# A nanobody against fatty-acid--CoA ligase

The target is a fatty-acid--CoA ligase from Actinomycetes.

Target sequence: MTQHSRILASDFSLPSDEGIVDVLSANNDSLAKLGAHHMVVYSGLHDPRRVFATLGLHDRGSIDKLLRNPAVMDWFDAAGVEEIPPLFAGEVVEKIDLVDEPTNHTGIIVAAIAPIDNVDVLLAKVRGSLRRFIAAGVRRVWIYRAFDDRNEVMILQELDTEEHAIAWVEQPDAAAEWMSGAGVGVYPPLFVGKLQRILELQLQA

Starting nanobody, numbered sequentially along the chain: EVQLVESGGGVVQPGGSLRLSCVASRIIPRLYGVAWYRQTPGNQRDWLATISSTGSTTYADSVKGRFTVSRDNAKNTVYLQMNSLRPEDTALYYCRDIVDGYWGQGTLVTVSS

Here is the predicted structure of the unmutated complex.
Amino acid sequence: MTQHSRILASDFSLPSDEGIVDVLSANNDSLAKLGAHHMVVYSGLHDPRRVFATLGLHDRGSIDKLLRNPAVMDWFDAAGVEEIPPLFAGEVVEKIDLVDEPTNHTGIIVAAIAPIDNVDVLLAKVRGSLRRFIAAGVRRVWIYRAFDDRNEVMILQELDTEEHAIAWVEQPDAAAEWMSGAGVGVYPPLFVGKLQRILELQLQA
Amino acid sequence: EVQLVESGGGVVQPGGSLRLSCVASRIIPRLYGVAWYRQTPGNQRDWLATISSTGSTTYADSVKGRFTVSRDNAKNTVYLQMNSLRPEDTALYYCRDIVDGYWGQGTLVTVSS
């Protein structure tokens, strides 16, 4: 399973493409002590310095601890990230598998964080659009709702190929029309990338 | 270093027009679709318009009919033509590569009498 039910997520850029996994691993003990149990790292299709990272968490209390503790800021500092990026913290409200082999993951993703008028309308629109998603090469969809903003969601999609992911995001007419019908008033910035690593966070003696 | 560069911002009266440009640095190997955003202080960047690599366009309702996005692939440039400008269009304007996520530094548009 590449994504957990409760996550802290961020989209940011690193100053260098050398040793990205090692750089992102370096300060994980502090995150583990605060209740993070794994990290999923995606990088941009053509720029490995572009990163989308998620922390999987046991419970909502762990998120509050992480956000009050400097450990997340220290982690970004250790990675060389100049400005604190926006953080999304939320829980899954919908998981949809569109393929028969749910354990076979491509690691190719499209992610968006967006304001939404009504989550139930969004979920109904997603469920009514499955043929469109399948035709585009979408294999899985996760939808998260932010803990502290009931009108903010993250939509994460796994694609079958990089070419289909590019084609999917390059059809802004179809995406904008779908988003308007689902109550999303904007076309949010997207992350398009591929899985680099899943890191299990364990306390070491 | 990879960059997109916006230009064409300035001061204009209400009802006026401006044309913004977004030029990809020569070290970007391929420019895919481009989206335009704007930002006022203390707010998130708002999406305005998108143009795909093949020329398909989409607009936010707030600018539809007033703004037009176009591209000139020979110049590796995307344009945002802004007509019938209003004081609420005052903002810092950014372009973004949709696929690879590069942002420009922004160009300021001020609409005031």

All structures and binding outcomes here are computed predictions, and none has been measured.

## CDR3 and its neighbouring loops

Trial 1 changes the binder's valine 99 to lysine and tyrosine 102 to glutamate, both in CDR3. Val99 rests against the target's Ile166, and Tyr102 grazes its Asp47. With these mutations in place, predicted binding is far weaker than for the starting sequence, which remains the working design. The variant has no reliable pose. A charge beside greasy Ile166, or an acid near Asp47, could be responsible.

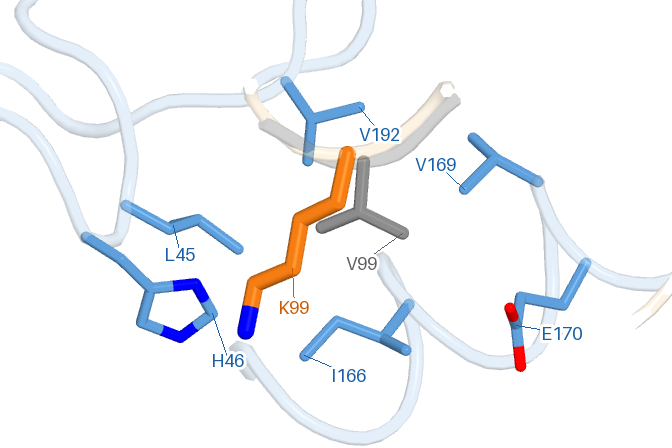
Valine 99 to lysine, overlaid on the earlier pose near target His46, Ile166 and Glu170, with the old side chain gray, the new one orange and target residues blue. These views use one predicted model apiece and draw its polar contacts as dashes; the text goes by what most predictions agree on, which may be fewer bonds.

Trial 2 changes serine 56 to tyrosine in CDR2 and aspartate 100 to serine in CDR3. Ser56 brushes target Pro172 and Asp173. Asp100 leans on and hydrogen-bonds to target His46, while its backbone bonds to Arg50. The binder bearing this pair falls far short of the working design in the prediction. Its placement is uncertain, though a short, neutral serine may be a poor partner for His46.

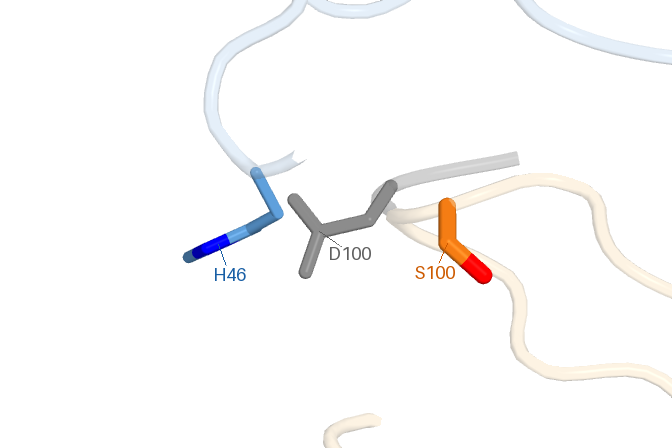
Aspartate 100 to serine, beside target His46.

Trial 3 changes serine 53 to aspartate in CDR2 and isoleucine 98 to valine in CDR3. Ser53 hydrogen-bonds to target Glu170, and Ile98 lies at the edge of Val169, Leu190 and Val192. The variant's modelled grip is far looser than before. No dependable pose emerges, but replacing a hydrogen-bond donor with an acid beside Glu170 plausibly creates repulsion.

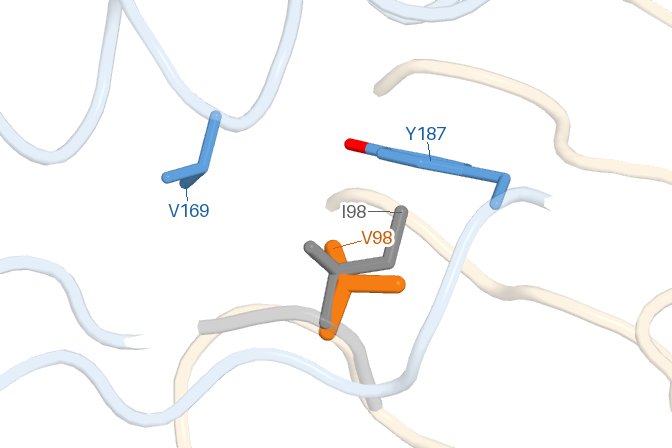
Isoleucine 98 to valine, overlaid on the earlier pose near target Val169 and Tyr187.

Trial 4 changes glycine 33 to serine in CDR1 and valine 99 to phenylalanine. The Gly33 backbone hydrogen-bonds to target Glu170, and Val99 meets Ile166. These mutations probably leave the binder holding on far less tightly, according to the model, which cannot place it with confidence. Both add bulk against a target helix, so either might crowd it. The working design is still the starting sequence.

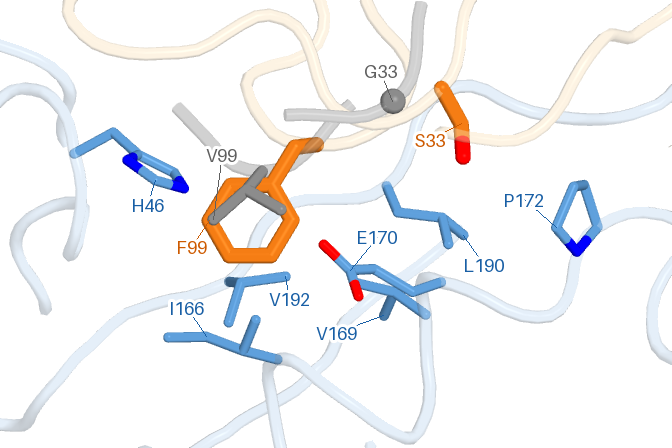
Glycine 33 to serine and valine 99 to phenylalanine, near target Ile166, Val169 and Glu170.

## The contacts around Pro172 and Pro189

Trial 5 changes threonine 58 to serine in CDR2 and arginine 96 to glutamine in CDR3. Thr58 lies against target Pro172 and Asp173, bonding to the Asp173 backbone. Arg96 contacts target Pro189 and bonds to the Leu190 backbone, but sits near the like charge of Arg50. The predicted binding outlook is positive, and both mutations enter the working design.

Ser58 keeps the same neighbours but bonds to the Pro172 backbone, and Ser56 settles against Pro172. Gln96 only grazes Pro189. Relief of charge repulsion may outweigh the lost bond to Leu190, although neither mutation is tested alone.

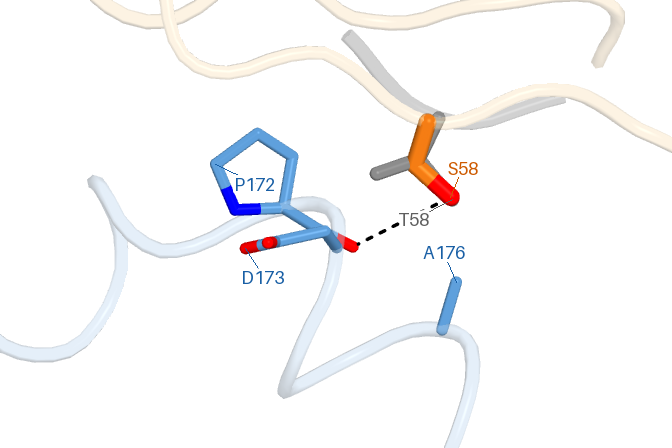
Threonine 58 to serine, beside target Pro172, Asp173 and Ala176.

Trial 6 changes serine 52 to asparagine and serine 53 to glycine, both in CDR2. Ser52 nestles against target Glu170 and Pro172, and Ser53 bonds to Glu170 through both side chain and backbone. If you make these mutations, predicted binding drops sharply. The pose is unresolved, but glycine has no hydroxyl to offer Glu170, and asparagine may be too large for position 52.

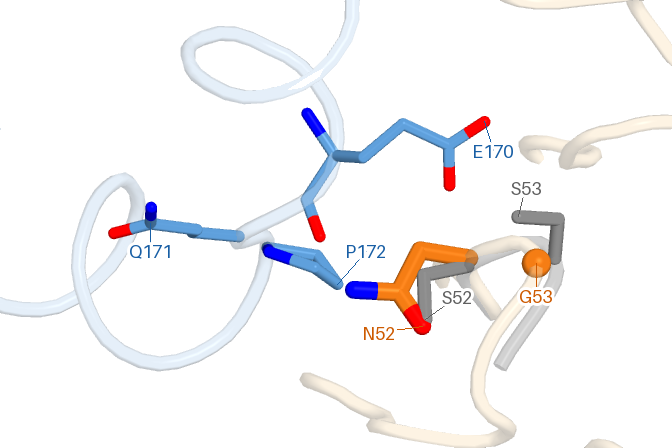
Serine 52 to asparagine and serine 53 to glycine, overlaid on the earlier pose near target Glu170, Gln171 and Pro172.

Trial 7 changes serine 52 to valine and, in CDR3, glycine 101 to serine. Ser52 adjoins target Glu170 and Pro172, while Gly101 makes only glancing contact with Arg50. With this pair in place, computed binding is far weaker than for the working design. There is no trustworthy pose to explain why, though branched, nonpolar valine may fit poorly beside the glutamate.

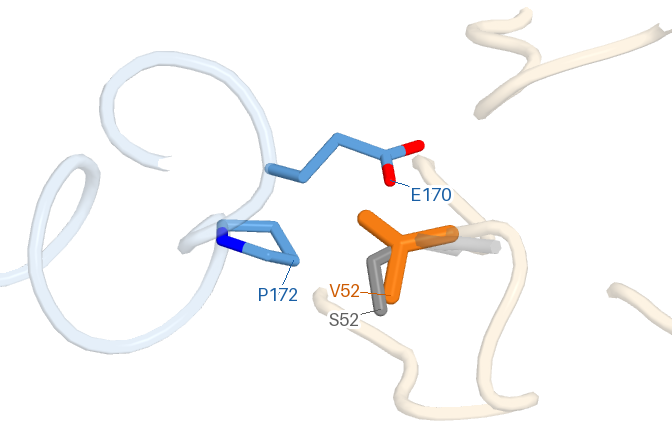
Serine 52 to valine, beside target Glu170 and Pro172.

## CDR2 and the helical face

Trial 8 changes threonine 57 to isoleucine in CDR2 and valine 99 to tyrosine. Thr57 skims target Pro172 and Asp173, and Val99 sits against Ile166. The binder bearing these mutations is predicted to perform far below the working design, and its position is uncertain. Like lysine and phenylalanine, tyrosine is much larger than valine, suggesting limited room at position 99.

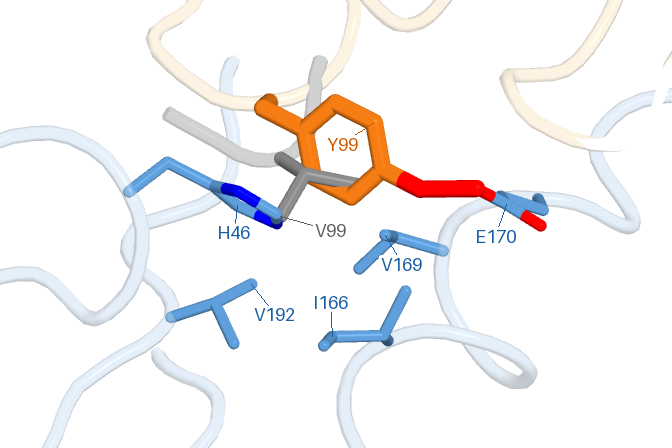
Valine 99 to tyrosine, near target His46, Ile166 and Glu170.

Trial 9 changes threonine 50 to valine and serine 56 to arginine, both in CDR2. Thr50 touches target Pro172, while Ser56 touches Pro172 and hydrogen-bonds to Asp173. The variant's predicted grip is far tighter than before, and it becomes the working design.

Val50 contacts both Pro172 and Tyr187 of the target. Valine resembles threonine with a methyl in place of the hydroxyl, which probably suits these two rings. Arg56 lies along target Gln171 and Asp173, forming a salt bridge with the latter. The binder's Tyr32 also gains contact with Glu170, while Ser58 eases away from Pro172 and Asp173. Either mutation, or both, could account for the gain.

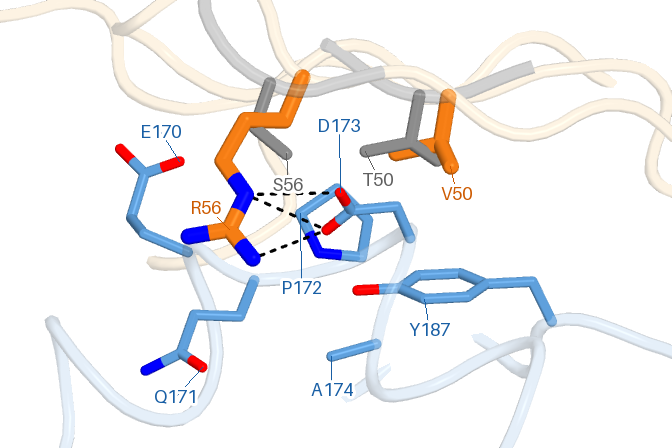
Threonine 50 to valine and serine 56 to arginine, near target Gln171, Pro172, Asp173 and Tyr187.

Trial 10 changes valine 50 to threonine and glutamine 96 to arginine, restoring the starting residues. Val50 touches target Pro172 and Tyr187, and Gln96 brushes Pro189. The model indicates that these reversions probably leave the binder attached far less tightly. Thr50 loses Tyr187, and the binder's Ser52 and Arg56 fit less closely. Arg96 regains its contacts with Pro189 and Leu190, but also its proximity to target Arg50. Keeping Arg56 and Ser58 is evidently not enough.

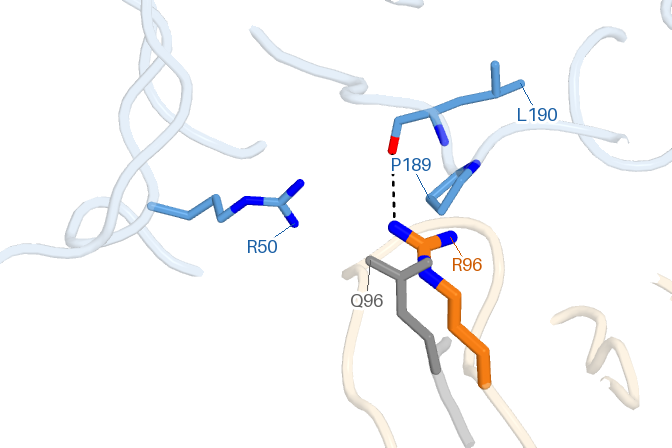
Glutamine 96 to arginine, beside target Arg50, Pro189 and Leu190.

## The partners of Asp173, His46 and Glu170

Trial 11 changes arginine 56 to methionine and aspartate 100 to arginine. Arg56 forms the salt bridge to target Asp173, and Asp100 bonds to His46 and Arg50. The predicted binding outlook is strongly negative. Met56 still touches Asp173 but cannot pair with its charge. Arg100 still touches His46 but loses both hydrogen bonds, and brings positive charge toward Arg50. New contacts from the binder's Val99 and Tyr102 apparently fail to compensate.

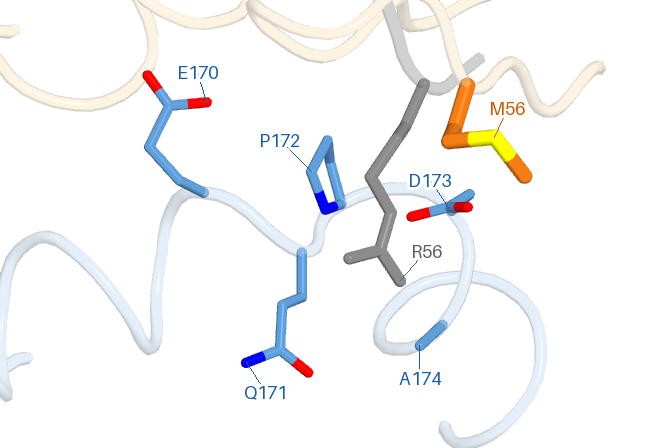
Arginine 56 to methionine, near target Gln171, Pro172 and Asp173.

Trial 12 changes tyrosine 32 to phenylalanine in CDR1 and serine 53 to histidine. Tyr32 lies against target His46, Ile166 and Glu170, and Ser53 bonds to Glu170. If you make these mutations, computed binding falls steeply. Phe32 loses contact with Glu170. His53 bonds to that glutamate through its side chain but no longer through its backbone, and Arg56 loses its salt bridge. The larger histidine may displace CDR2, spreading the cost beyond the mutated positions.

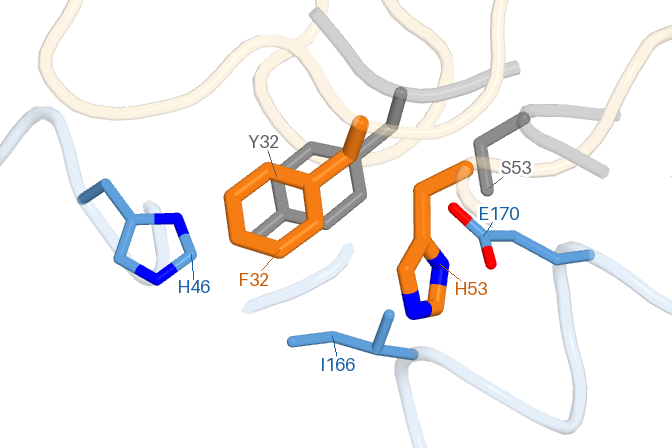
Tyrosine 32 to phenylalanine and serine 53 to histidine, near target His46, Ile166 and Glu170.

Trial 13 changes tyrosine 32 to alanine and serine 52 to glycine. Tyr32 spans target His46, Ile166 and Glu170, while Ser52 meets Glu170 and Pro172. With these mutations in place, predicted binding is far weaker than for the working design. Both new residues hardly reach the target, the pose shifts, and framework Trp103 leaves target Pro189. The trimmed side chains probably helped seat the whole binder.

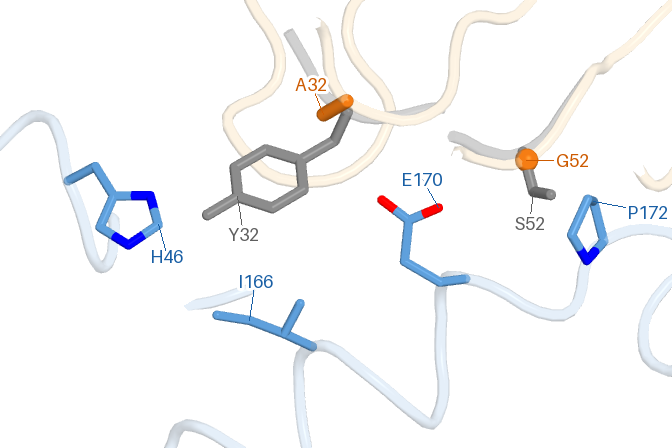
Tyrosine 32 to alanine and serine 52 to glycine, near target His46, Ile166, Glu170 and Pro172.

Trial 14 changes serine 58 to asparagine and glycine 101 to serine. Ser58 now only skims target Pro172, Asp173 and Ala176, and Gly101 grazes Arg50. The binder bearing this pair does far worse than the working design in the prediction. Yet Asn58 contacts Asp173 and Ala176 and bonds to the Asp173 backbone, while Ser101 bonds to Arg50 and Leu190. Ser52 loses contact with Glu170, but the contacts do not explain so large a decline.

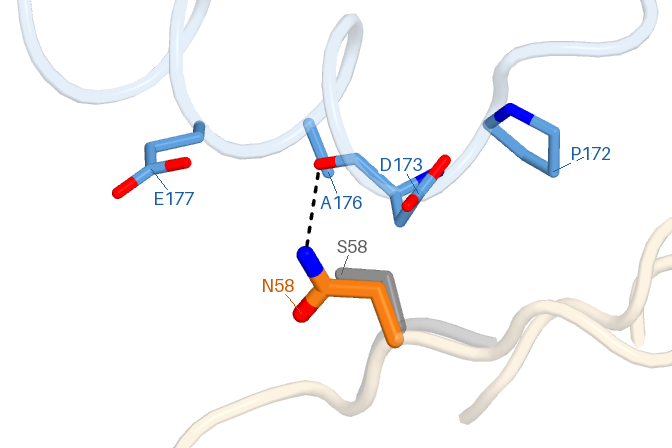
Serine 58 to asparagine, beside target Pro172, Asp173 and Ala176.

Trial 15 changes glycine 33 to lysine and valine 99 to tyrosine. Gly33 bonds to target Glu170 through its backbone, and Val99 rests on Ile166. The variant's modelled grip is far looser than before, with no credible pose. Lysine could in principle pair with Glu170, but position 33 may lack room for a side chain, and Tyr99 is again a suspect.

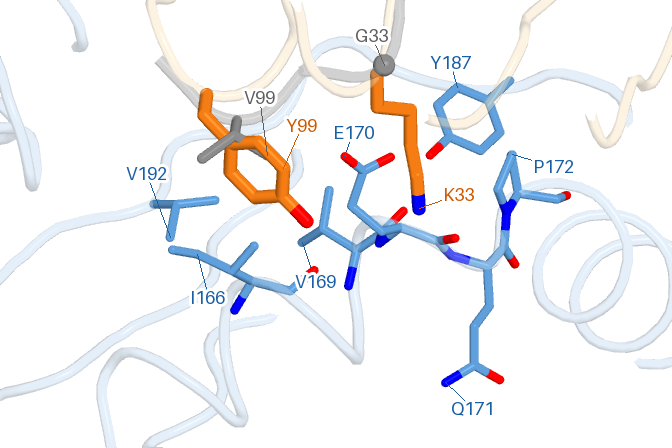
Glycine 33 to lysine and valine 99 to tyrosine, overlaid on the earlier pose near target Ile166, Glu170 and Pro172.

## What the target wants from a binder

The best design is that of trial 9, which carries Val50, Arg56, Ser58 and Gln96. It has a confidently modelled interface and is predicted to bind far better than the starting nanobody.

Final sequence: EVQLVESGGGVVQPGGSLRLSCVASRIIPRLYGVAWYRQTPGNQRDWLAVISSTGRTSYADSVKGRFTVSRDNAKNTVYLQMNSLRPEDTALYYCQDIVDGYWGQGTLVTVSS

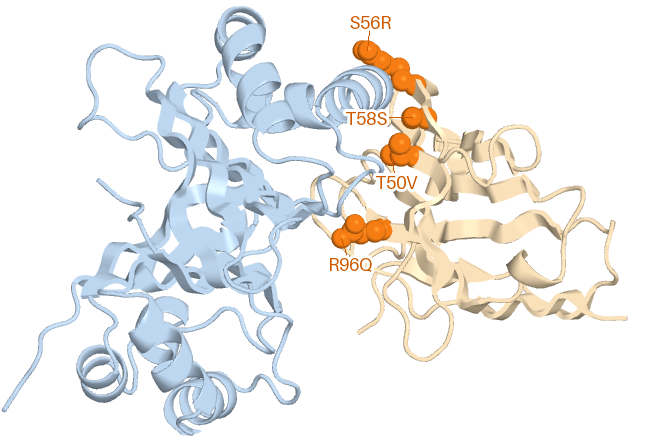
The final complex, with the target pale blue, the binder pale orange and side chains that differ from the start as orange spheres.

The predictions favor a nonpolar residue at binder position 50 against target Pro172 and Tyr187, a long positive side chain at 56 for Asp173, and a neutral one at 96 near Arg50. Around target Glu170 and Ile166, they favor keeping the binder's Tyr32 and compact Gly33, Ser52, Ser53 and Val99, with Asp100 to partner His46. The framework contributes too, though it is never varied: Tyr37, Trp47 and Trp103 cover the target loop from Val186 to Pro189, and Glu1 pairs with Arg49.

The predictions argue against bulk at binder positions 33, 52, 53 and 99, stripping the side chains from 32 and 52, and placing like charges near target Arg50 or Glu170. Extra hydrogen bonds alone do not guarantee a gain. Because every trial pairs mutations, each single-position preference remains an inference.